Side-chain edits in a minibinder against bacteriophage lambda head decoration protein D

The starting design was an 89-residue minibinder that lay with several of its β-strands against bacteriophage lambda head decoration protein D. All structures and outcomes described here were computed rather than measured.

Target sequence: MTTINTSRTTRPFNLDVGKTRKANAKVTTNTAYKIGDLLSVSAANVLTHAADASTWSVICGATLTAAEATIAAANNTEIPIYIEGIYSVESVSISGTALATNQYAAARAQATKNKIELAKV

Starting binder sequence: SVKAEAYSDDGEYIRIDLIDVNPDYVEVNILALKGKILTVFFNIDVDSGKDFIFKTKVGNRFALKAVIEELEPGKLFKIDFQLRQLPSN

Co-folded model of the target and the binder:
């Protein structure tokens, strides 16, 4: 039995649901993930956090603690990732930390290499 | 963030995470850490109050309902998530 209360959005993340494409990828053990994290995808389809705003290809679509990611990895449970679409640059992050405004240009330039648009709202 | 959670009769943990709220849809993940994470979009106009029925990898059946009300159009949504296990078939 579960019931959850009111949810307010103060800033939309996904700016055009009709243009969204998602895929699935594996997680790294003992690594936390947060929706909006900028991620790199290895040749083995494993997600790692971007080193900076210029080195990512997908956006994280699930929130997991490090312990939860360990369980998911052990069971080959993949998480959703955004591979195409239009998302708020204010809502993406590197390792859980929102971008500084001086990182927006680099992140937006990188997005265009990956069928992703990061837009200011 | 977690919006609903349950354990099946055989102890499988299921969690509903709210991903995004926008004027047309509510996006959620249905999370089963030992199975698959499903993404579901509830259309605010057509899907409010309706059951979304899903089955986990191990065969547990659930119904997820989102009752969605716009308190301030396009800005503030009241969303009640209800998650219940269904009989196996």

On binder strand 2, Arg15 formed a salt bridge with target Glu68, and Asp20 met the target loop at Phe13 and Asn14. On strands 3 and 4, binder Glu27 and Thr39 engaged target Lys22, while binder Leu33 and Lys34 rested on the target helix around Ile71. Binder Leu76 and Lys78, on strand 8, reached Arg8 and Thr6 in the target's N-terminal strand.

The first mutant carried D20S. Binder Asp20 had lain against target Phe13 and Asn14 and hydrogen-bonded to their backbone. The predicted effect of D20S was stronger binding. Serine kept those hydrogen bonds, and binder Asn22 and Glu27 gained others to target Asn14. A small, neutral hydroxyl may have served this loop without the cost of stripping water from a carboxylate. This mutant became the parent sequence, the best so far and the base for further edits.

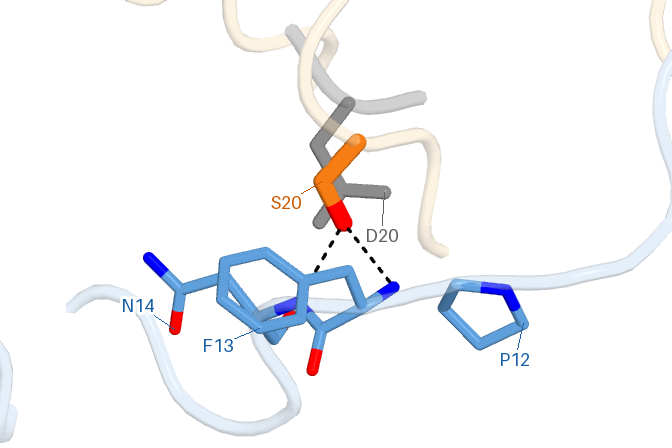
D20S beside target Pro12, Phe13 and Asn14, with the old side chain gray, the new one orange and target residues blue. Throughout, dashed lines are the polar contacts of just the one model drawn; the text counts only contacts that most of the models share.

R15K changed the strand 2 arginine that paired with target Glu68 and hydrogen-bonded to the backbone of target Thr63. The mutant's predicted affinity sank far below that of the parent sequence. Lysine made the same kinds of contact, but binder Leu33 lost its packing on target Ile71, and binder Gly35 lost its backbone hydrogen bond to target Thr77. Arginine's broad, flat guanidinium group may have fixed the local geometry in a way that lysine's amine could not, despite the equal charge. Arg15 was retained.

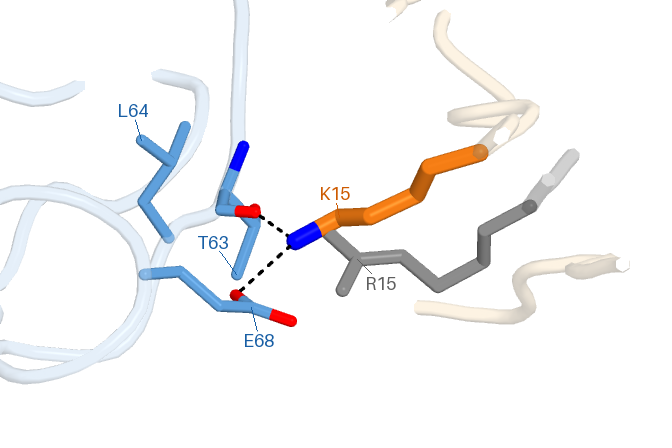
R15K with target Thr63, Leu64 and Glu68.

T39D replaced a threonine on binder strand 4 that had both leaned on target Lys22 and hydrogen-bonded to it. What T39D did, in the prediction, was boost binding. A salt bridge to the lysine might have seemed likely, yet Asp39 made no lasting target contact. Instead the binder shifted, bringing its Leu31 against target Glu68 and its Leu38 against target Ile71 and Ala72. Binder Asn22 and Glu27 let go of target Asn14, and binder Tyr25 left target Val17. The benefit probably came from the new placement, with more nonpolar packing on the helix. T39D joined D20S in the parent sequence.

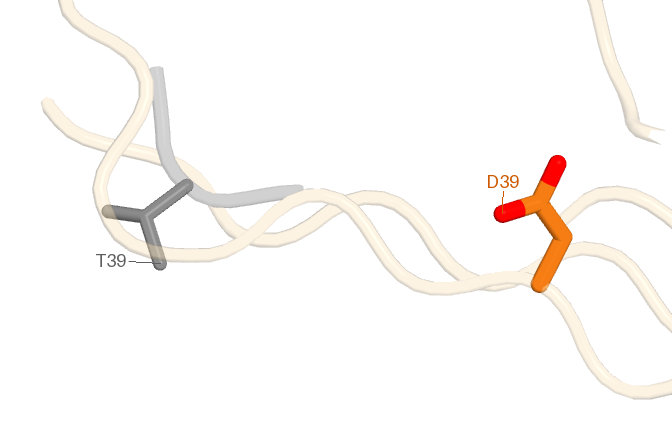
T39D, with the old binder laid onto the new pose and no target residue near enough to draw.

K3V lay on binder strand 1, where the lysine had only grazed target Thr6 and Arg8. Binding of this mutant was expected to be stronger than that of the parent sequence. Val3 packed against target Arg8 and made a backbone hydrogen bond to target Thr6. Binder Val2 gained a backbone hydrogen bond to target Arg8, and binder Ala6 settled on target Met1. Removing a positive charge beside the target's arginine plausibly let the strands draw together. K3V was carried forward as well.

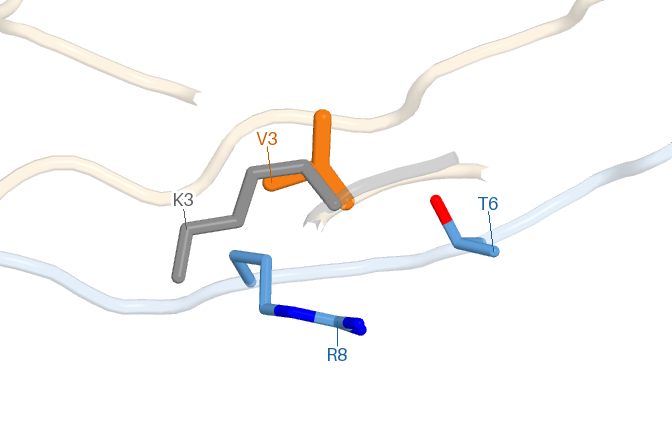
K3V with target Thr6 and Arg8.

K78R altered a strand 8 lysine that by now only brushed target Ser7, Arg8 and Thr9. The mutant was modelled as a binder equivalent to the parent sequence. Arginine added a hydrogen bond to target Ser7, but such a bond may do little more than replace one to water. Lys78 stayed.

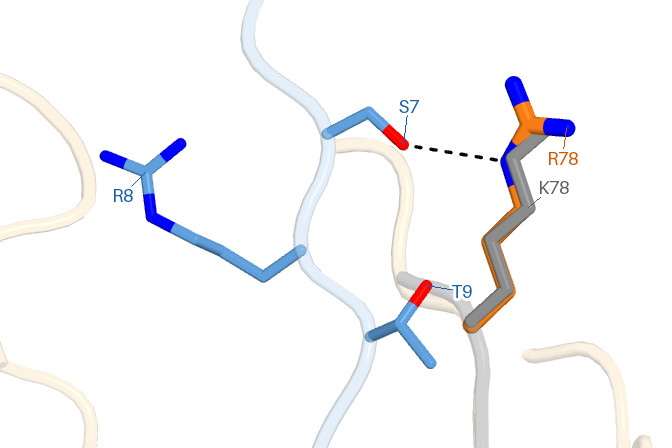
K78R with target Ser7, Arg8 and Thr9.

V3M returned to strand 1, where binder Val3 lay on target Arg8 and bonded through its backbone to target Thr6. The computed effect was that binding became neither stronger nor weaker. Methionine reproduced both interactions. This suggested that the earlier gain owed more to replacing lysine with an uncharged, nonpolar residue than to valine's branched shape. Val3 was kept.

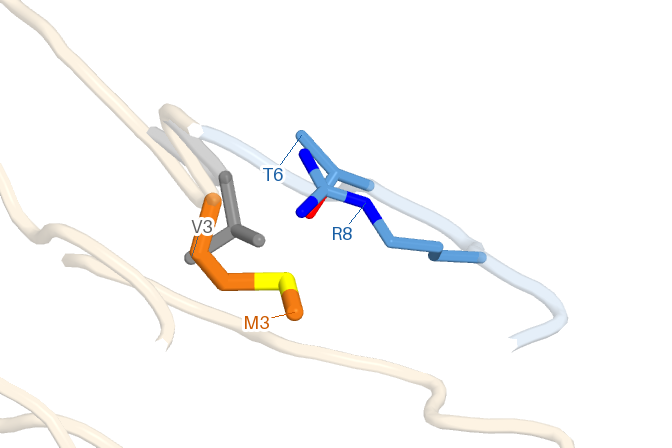
V3M with target Thr6 and Arg8.

N29F put an aromatic ring on binder strand 3, in place of an asparagine that hydrogen-bonded to the backbone of target Gly61. Predicted affinity stayed level with that of the parent sequence. Phenylalanine gave up the bond and nestled against target Ala62, Thr63 and Pro80. Packing also grew around target Val17, Ile35 and Tyr82, but binder Phe42 left target Ala62, and binder Asn43 lost its hydrogen bond to target Tyr82. Gains and losses apparently cancelled, and the edit was not adopted.

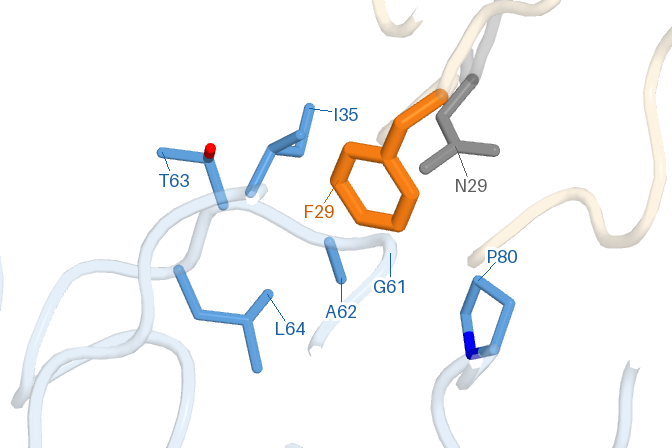
N29F with target Ile35, Gly61, Ala62, Thr63, Leu64 and Pro80.

K75Q removed the charge from a strand 8 residue whose backbone hydrogen-bonded to target Arg11. The edit left predicted binding essentially as it was. Glutamine kept the bond, as a main-chain interaction would allow, although some packing on target Ile35 and Asn14 was lost elsewhere. Unlike binder Lys3, this lysine seemed to have paid little for lying near a target arginine, and it remained.

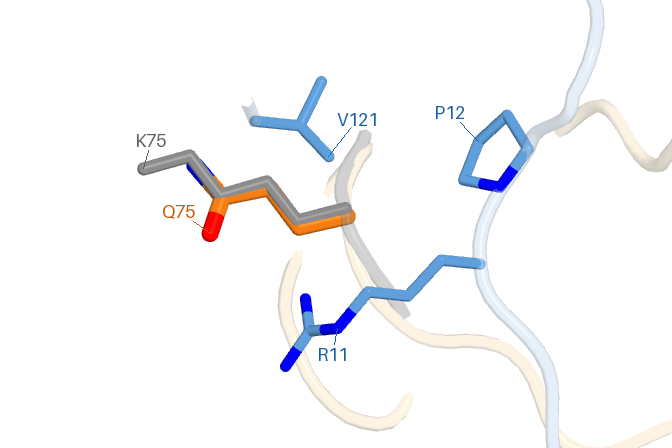
K75Q with target Arg11, Pro12 and Val121.

F77Y added a hydroxyl to a strand 8 phenylalanine, whose ring rested on target Pro12 and whose backbone paired with that of target Thr10. Binding was expected to be on par with that of the parent sequence. Tyrosine preserved both contacts, so the shared ring and backbone were probably what mattered. A salt bridge from binder Glu72 to target Arg11 disappeared without evident cost. Phe77 was retained.

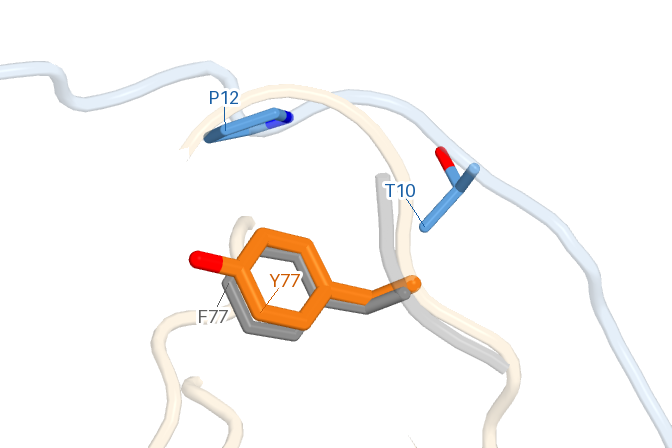
F77Y with target Thr10 and Pro12.

V40L enlarged a residue on binder strand 4 that had scarcely reached target Thr77. In the prediction, the mutant behaved much like the parent sequence. Leucine made only glancing contact with target Leu64 and Thr77, and packing along binder strand 2 was rearranged. The extra carbon seemed to have found no pocket to fill, and Val40 stayed.

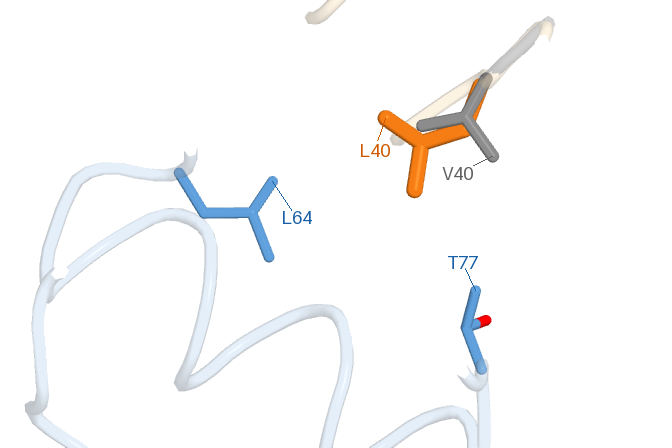
V40L with target Leu64 and Thr77.

N43D introduced a negative charge into a binder loop, where the asparagine had lain against target Lys22 and hydrogen-bonded to target Tyr82. The predicted effect on binding was neither gain nor loss. Aspartate formed a salt bridge with target Lys22 and touched target Pro80, but the bond to the tyrosine was gone, and binder Leu33 left target Ile71. One polar interaction had probably been traded for another of similar worth. The edit was set aside.

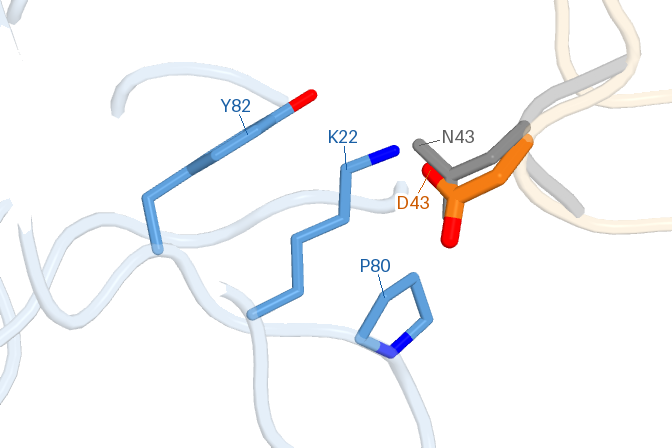
N43D with target Lys22, Pro80 and Tyr82.

F62M exchanged a ring for a flexible chain on binder strand 7, where the phenylalanine had packed against target Met1. The mutant's computed affinity remained close to that of the parent sequence. Methionine covered the same target residue, although binder Leu83 lost touch with it. An aromatic ring appeared unnecessary here, but with nothing gained, Phe62 was kept.

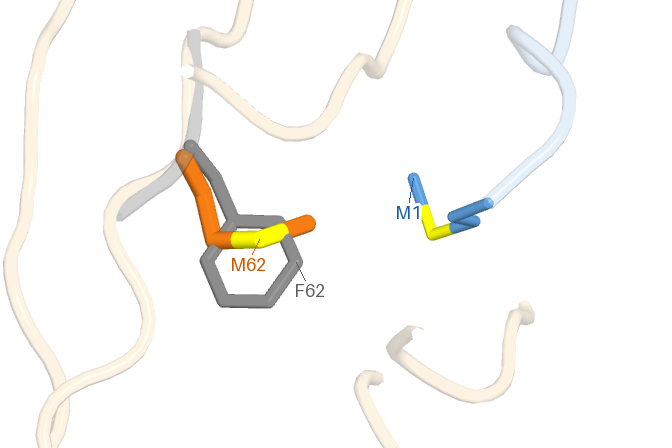
F62M with target Met1.

F62L placed a branched aliphatic side chain at the same contact with target Met1. This too left modelled binding as it was. Leucine took over the packing, and no other contacts changed. Phenylalanine, methionine and leucine all served, which suggested a contact that accepted sizeable nonpolar groups of varied shape. The parent sequence was unchanged.

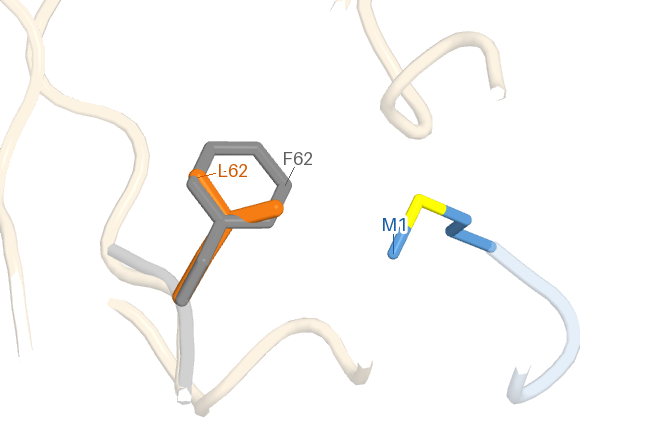
F62L with target Met1.

Y7F removed the hydroxyl from a strand 1 tyrosine that had only skimmed target Met1. Binding was expected to match that of the parent sequence. Phenylalanine remained just as peripheral, so the hydroxyl had probably contributed little to the interface. Tyr7 stayed.

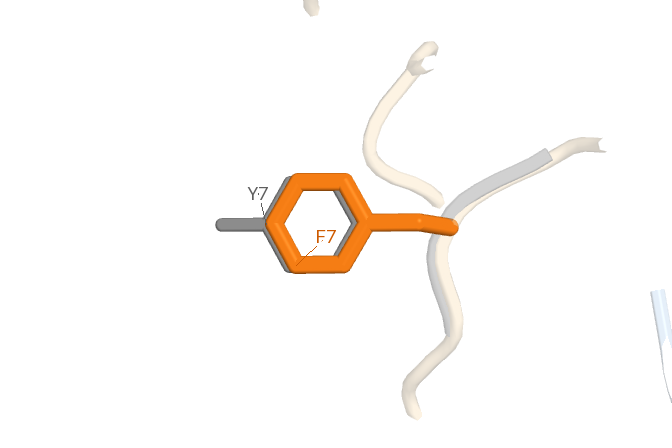
Y7F, with no target residue near enough to draw.

R84Y replaced a strand 8 arginine that had rested against target Thr3. The mutant was predicted to bind about as well as the parent sequence. Tyrosine lay on the same threonine, while some packing along binder strand 2 changed. The contact seemed to need only side-chain surface, which either residue could supply, and Arg84 was retained.

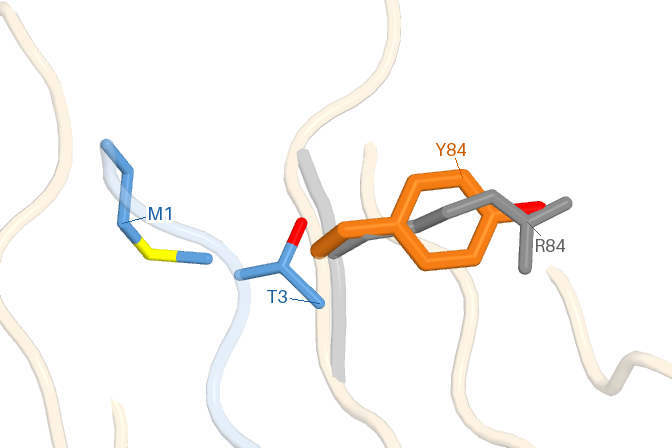
R84Y with target Met1 and Thr3.

Y7E put an acid in place of binder Tyr7, with its marginal contact to target Met1. Computed binding grew neither stronger nor weaker. Glutamate also hardly met the methionine, and binder Ala6 lost its packing on target Ile4. Tolerance of both rings and a carboxylate suggested that position 7 lay outside the working interface. The edit was not kept.

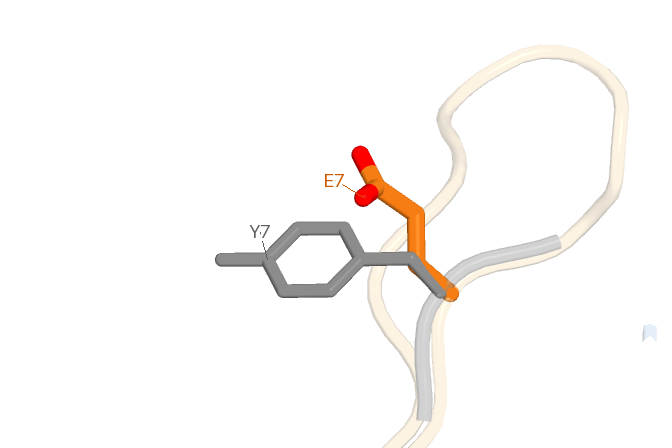
Y7E, with no target residue within drawing distance.

The best design overall combined K3V, D20S and T39D, and it was predicted to bind far better than the starting design.

Final binder sequence: SVVAEAYSDDGEYIRIDLISVNPDYVEVNILALKGKILDVFFNIDVDSGKDFIFKTKVGNRFALKAVIEELEPGKLFKIDFQLRQLPSN

Its interface was modelled with confidence. Binder strand 8 ran along the target's N-terminal strand, with binder Phe77, Ile79, Phe81 and Leu83 pairing backbone to backbone with target Thr10, Arg8, Thr6 and Ile4, respectively. Binder strand 1 held the same segment, while strands 2 to 4 covered the target's loops and helix.

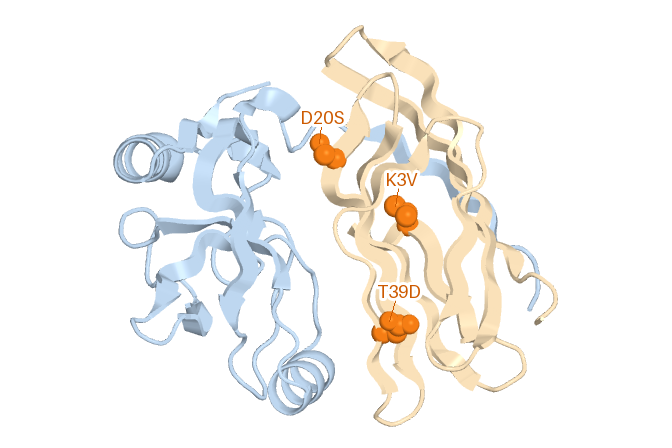
The whole final complex, with the target pale blue, the binder pale orange and the side chains that differ from the start as orange spheres.

The predictions favored a binder that held the target's N-terminal strand through backbone hydrogen bonds and laid nonpolar side chains, here Leu31, Leu33 and Leu38, on the target helix. They favored arginine at binder position 15, facing target Thr63 and Glu68; a small, neutral serine at 20, against the target loop; and a nonpolar residue such as valine or methionine at 3, beside target Arg8. Aspartate was preferred to threonine at 39, apparently for its effect on the pose. Binder position 62 accepted each nonpolar side chain tried and 77 either aromatic ring, while the edits at 7, 29, 40, 43, 75, 78 and 84 made little difference, even when they added contacts. The choices to avoid for predicted affinity were lysine at 3, aspartate at 20 and, above all, the seemingly conservative lysine at 15.